Substitutions in a minibinder against the molybdopterin synthase catalytic subunit

Target, molybdopterin synthase catalytic subunit: MIQLTYQQLDPEKTTALVRKDSNGAVVTFLGTTRDSFEGRQVITLEYEAFEEMAVKKLEEIREELKAEFQIEDIAIAHRIGAVPIGEISLVVAVASPHRVAAFQACHKAVDRLKETVPIWKKEIYQDGSRWVACEDHEFEPHHGTALPTQGS

Starting binder, 90 residues: GMTFEELKKKLHSLEAKVAKVKKPEDARILLKEAEELLEIAKKMLNNEESFKSVKEELSALNPKEVRIKLKKAIWPIEFLIEKLEKVINQ

The site combines two stretches of the target, one around F50, E52 and M53, the other running from K114 through P118 and W120 to W131 and the loop beyond. The binder meets it with helices 1 and 4. All binding outcomes here are computed from predicted structures, and nothing is measured. Each candidate is made from and compared with the parent, the best design so far.

The first candidate is P76→F/F79→N. On binder helix 4, P76 rests against target F50 and P118, and F79 against target F50, E52 and M53. The pair is expected to reduce affinity sharply. No reliable complex emerges, so the cause is uncertain, though crowding at 76 and loss of an aromatic face at 79 are both plausible.

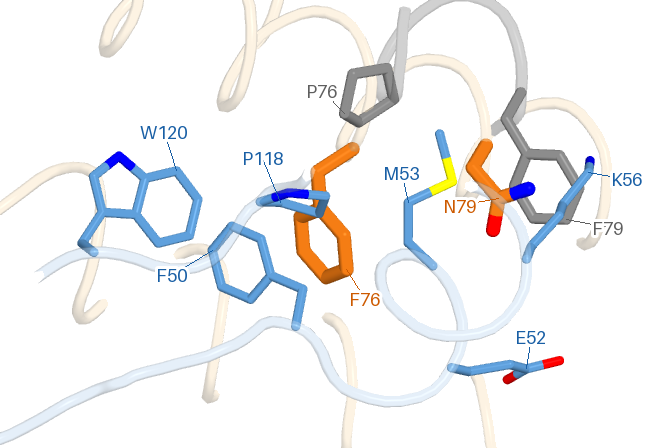
P76→F/F79→N near target F50, E52, M53 and P118, with old side chains gray, new ones orange and target residues blue. Dashes in these pictures mark polar contacts in a single prediction; the text follows the consensus of the predictions, so the two can differ.

Next comes K8→M/K72→L. Binder K8 forms a salt bridge with target E48 and touches W120, close to the like charge of K122. Binder K72 hydrogen-bonds to the target backbone at K114, V117 and I119. The change is expected to enhance affinity greatly, and both substitutions enter the parent. M8 lies against target W120 and W131, and L72 against target T116, V117, P118 and W120. Nonpolar chains probably cover this surface without the cost of burying charge, though neither substitution can be credited alone.

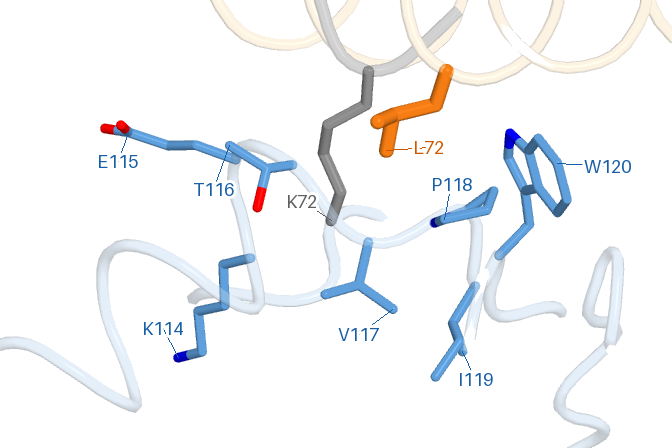
K72→L beside target residues K114 through W120.

In L11→E/L80→F, both original leucines touch target F50. This candidate is computed to be strongly unfavorable. Both replacements still reach F50, as binder M8 and H12 now do, but binder F79 loses it. A carboxylate beside the ring may be costly, or the larger F80 may displace its neighbor.

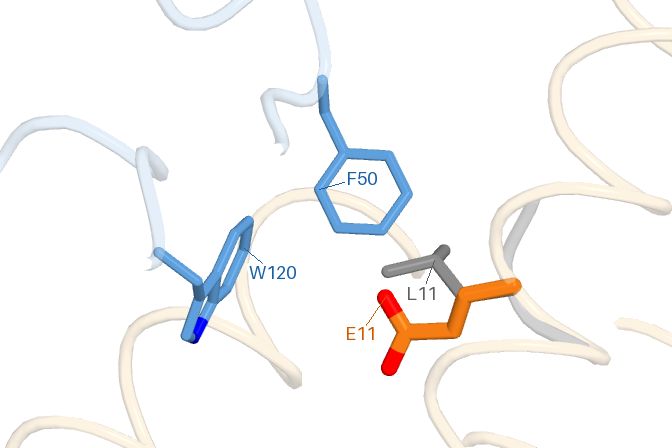
L11→E with target F50 and W120.

S53→A/L72→K alters a helix 3 serine with no lasting target contact and the leucine lying on target T116, V117, P118 and W120. Affinity is expected to fall. K72 recovers its backbone hydrogen bonds, which may not repay the cost of stripping water from its charge. Binder A53 remains off the interface, making the lysine the likelier cause.

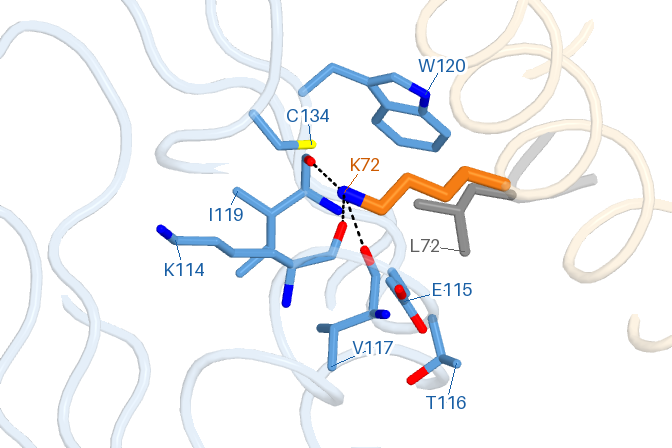
L72→K among target K114, V117, I119 and W120.

E15→I/L72→V places β-branched residues where binder E15 touches target F50 and L72 meets the stretch around target P118. The computed effect is unfavorable. I15 keeps F50, but V72 no longer reaches target V117, the binder shifts, and its W75 leaves target M53. Valine may be too short to fill the space.

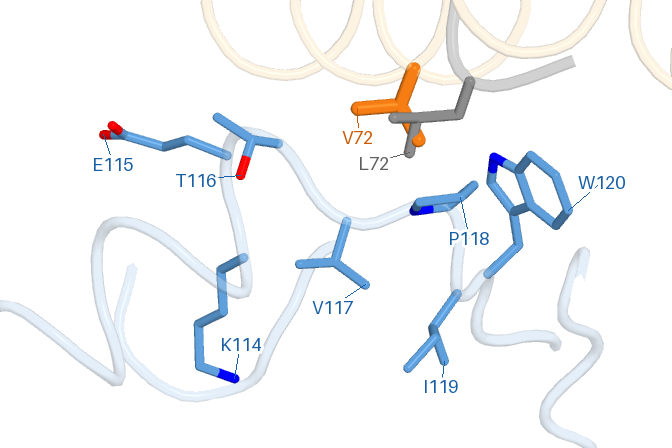
L72→V with target T116, V117, P118 and W120.

The same positions, facing target F50 and the P118 stretch, change in E15→K/L72→Y. A large reduction in affinity is expected. K15 stays on F50, while Y72 spreads over the stretch and hydrogen-bonds to the target backbone at K114 and V117. However, binder L11 loses target F50 and binder I68 loses target E115, so the ring may fit only at the expense of other contacts.

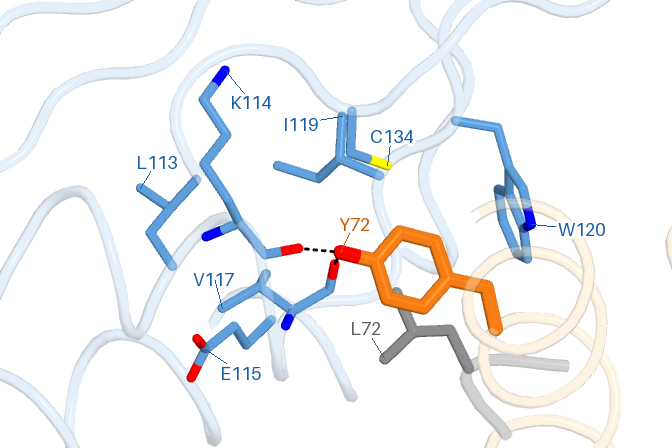
L72→Y beside target K114, E115, V117 and W120.

L61→V/L72→W shortens a binder loop residue that touches target V132 and A133, and enlarges the one beside target P118 and W120. This is computed to be highly unfavorable. V61 makes no steady contact. W72 touches everything from target K114 to W120, yet binder L11 and I68 lose the same contacts as with tyrosine. The repetition suggests that aromatics are too bulky at 72, although the lost loop contact may also matter.

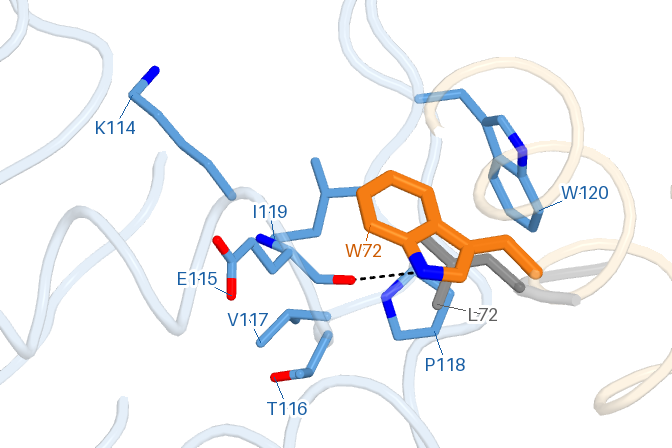
L72→W against target residues K114 through W120.

In A16→E/K69→Y, binder A16 has no steady partner and K69 leans on target W120. The pair is computed to be strongly favorable and is carried forward in the new parent. Y69 contacts target W120, W131 and V132, hydrogen-bonds to the backbone of K121 and V132, and bonds to W120 through its own backbone. Binder F79 also gains target K56. Since E16 stays off the interface, the gain probably comes from tyrosine combining aromatic packing with a polar tip.

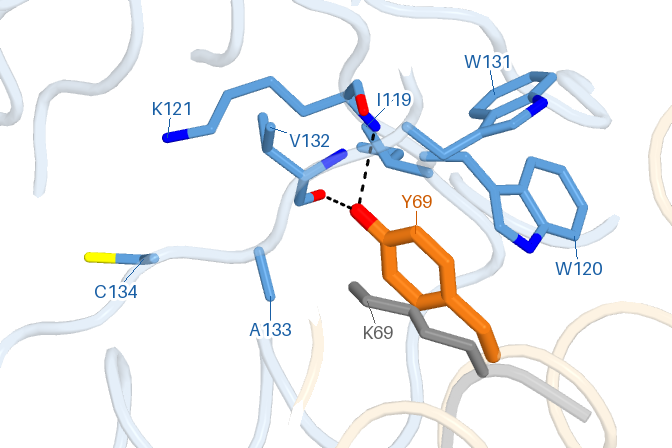
K69→Y among target W120, K121, W131 and V132.

L58→R/K83→R replaces a loop leucine resting on target W131 and a lysine paired with target E52. It is expected to reduce affinity. R83 preserves the salt bridge, whereas R58 only grazes target S129, R130 and W131, and binder E5 stops packing against W131. Poorer coverage of that tryptophan is a likely cost.

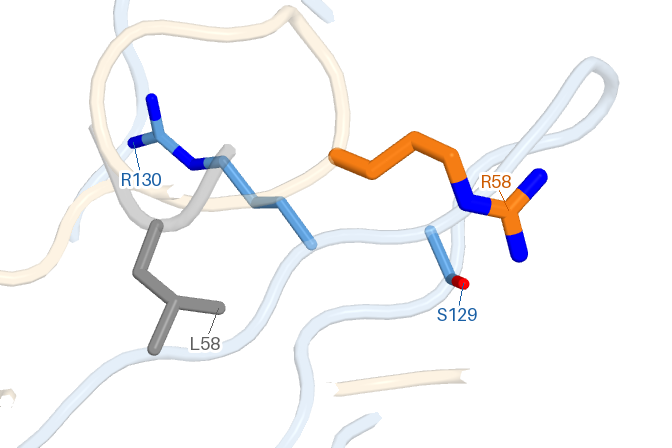
L58→R near target S129 and R130, with the old binder laid onto the new pose.

With A60→H/L72→K, the outgoing alanine touches target R130 and the leucine sits against target T116, V117, P118 and W120. The result is computed to be unfavorable. H60 adds a hydrogen bond to R130 and K72 again bonds to the target backbone, while binder F79 loses target K56. Both candidates that restore K72 fall behind their parents, which supports a preference for leucine despite lysine's hydrogen bonds.

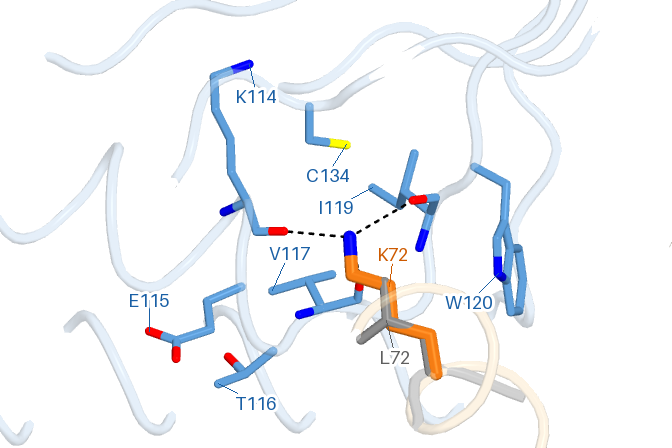
L72→K next to target K114, V117, I119 and W120.

E5→R/L58→I changes two binder residues that touch target W131, of which E5 also hydrogen-bonds to it and forms a salt bridge with target K122. Lower affinity is expected. I58 retains W131, but R5 holds only a hydrogen bond to target S129, and binder L61 leaves target V132 and A133. Reversing the charge beside K122 probably hurts, and the rearranged loop contacts may add to the loss.

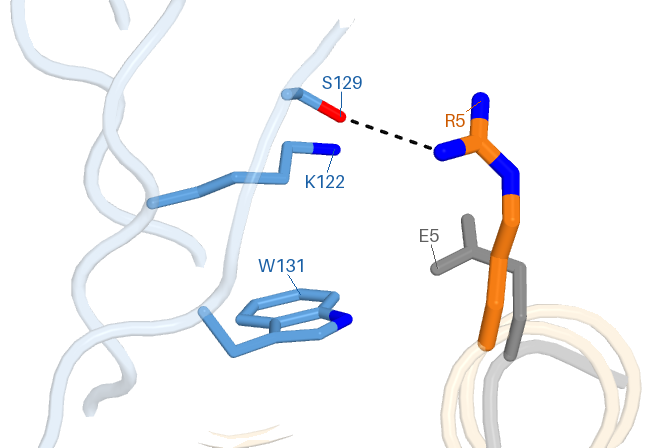
E5→R with target K122, S129 and W131.

I68→K/A73→E adds charges to helix 4, where I68 lies against target E115 and A73 just brushes target W120. Affinity is expected to drop steeply. The binder cannot be placed with confidence, so there are no new contacts to interpret. Charged groups may be hard to accommodate so near the nonpolar center of the interface.

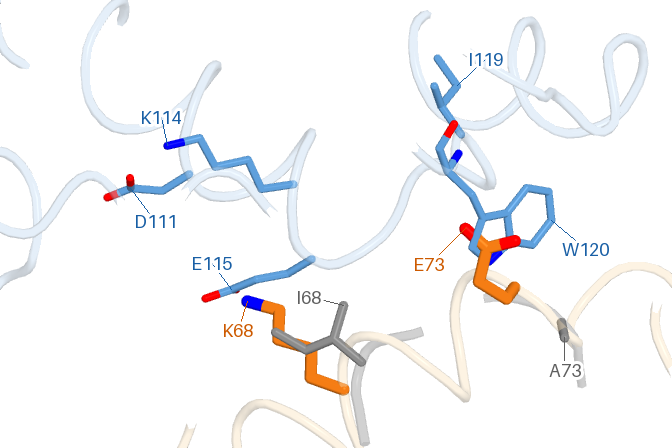
I68→K/A73→E near target E115 and W120, with the variant laid onto the parent's pose.

In F4→Y/P63→H, binder F4 touches target W131, while P63, early in helix 4, has no regular contact. This pair is computed to be very unfavorable. No dependable pose is available to explain it. The added hydroxyl could be poorly tolerated, or the proline could help shape the start of the helix.

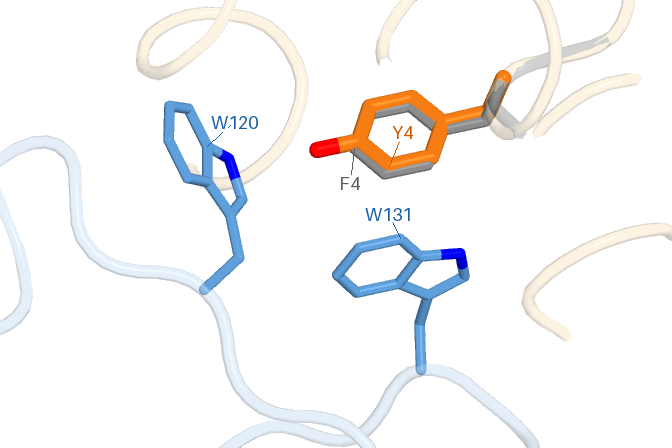
F4→Y beside target W120 and W131, with the variant laid onto the parent's pose.

A60→W/Y69→M enlarges the residue on target R130 and replaces the tyrosine set among target W120, W131 and V132. The substitutions are expected to reduce affinity. W60 keeps R130 and bonds to the backbone of target W131. M69 still touches both target tryptophans but loses the V132 packing and the hydrogen bonds to K121 and V132, suggesting that tyrosine supplies more than hydrophobic bulk.

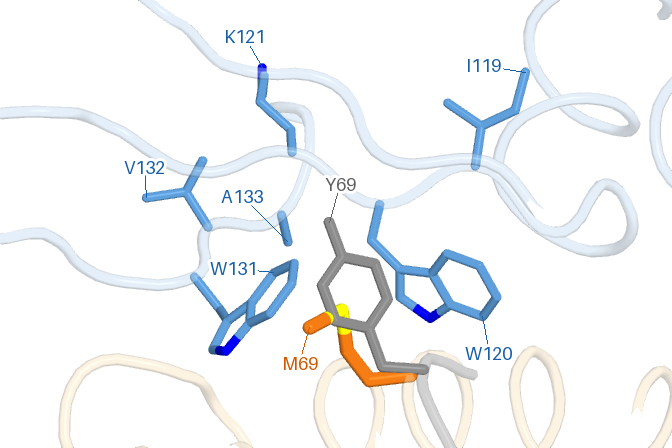
Y69→M with target W120, K121, W131 and V132.

E65→D/F79→V shortens binder E65, which touches target A133, and F79, which touches target F50, E52 and K56. The computed change is strongly unfavorable. D65 only skims target A133, C134 and E135, and V79 hardly reaches target M53. Binder L61 and Y69 also lose contacts. Side-chain reach may matter at both ends of helix 4.

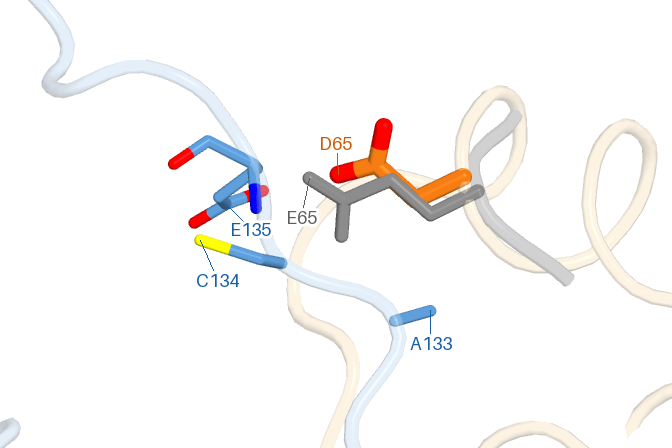
E65→D near target A133, C134 and E135.

In E15→L/K83→Y, the glutamate lies on target F50 and the lysine pairs with target E52. Much weaker affinity is expected. L15 keeps F50, but Y83 finds no steady partner, and binder F79 slips off F50 and E52. The missing salt bridge may have helped seat this end of the helix, though an effect of L15 cannot be excluded.

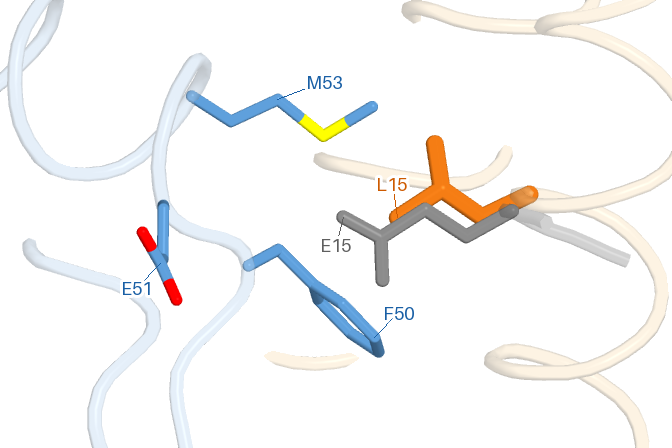
E15→L beside target F50, E51 and M53.

The best design carries K8→M/A16→E/K69→Y/K72→L. Its interface is confidently modelled, and its predicted affinity is far above that of the start.

Final binder: GMTFEELMKKLHSLEEKVAKVKKPEDARILLKEAEELLEIAKKMLNNEESFKSVKEELSALNPKEVRIYLKLAIWPIEFLIEKLEKVINQ

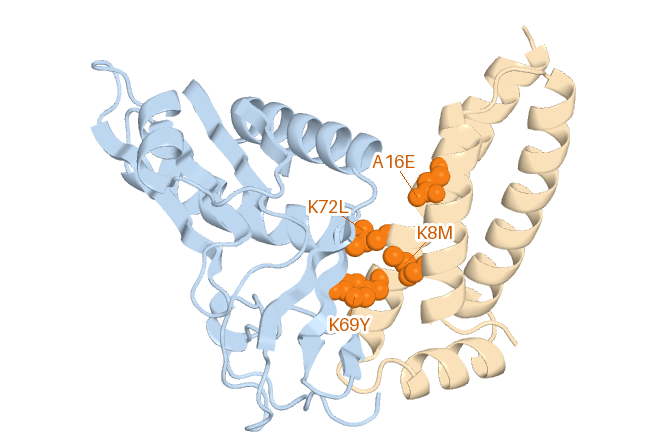
The final complex, with the target pale blue, the binder pale orange and side chains that differ from the start as orange spheres.

The predictions favor a binder that covers target P118, W120 and W131 with well-fitted, uncharged side chains. That means leucine at binder position 72, methionine at 8, and at 69 a tyrosine that both packs and bonds to the target backbone, supported by binder F4, L58, L61 and I68. Around target F50, they favor keeping binder L11, P76, F79 and L80. Charge appears best placed at the edges, where binder E5, K64 and K83 pair with target K122, E140 and E52, respectively.

The predictions argue against lysine, valine or aromatics at binder 72, charges at 11, 58, 68 or 73, smaller residues at 79, and breaking the salt bridges at 5 and 83. Because substitutions come in pairs, each positional preference is an inference. Across the candidates, added hydrogen bonds or wider contacts do not by themselves raise predicted affinity, and side chains that fit while preserving their neighbors' packing fare best.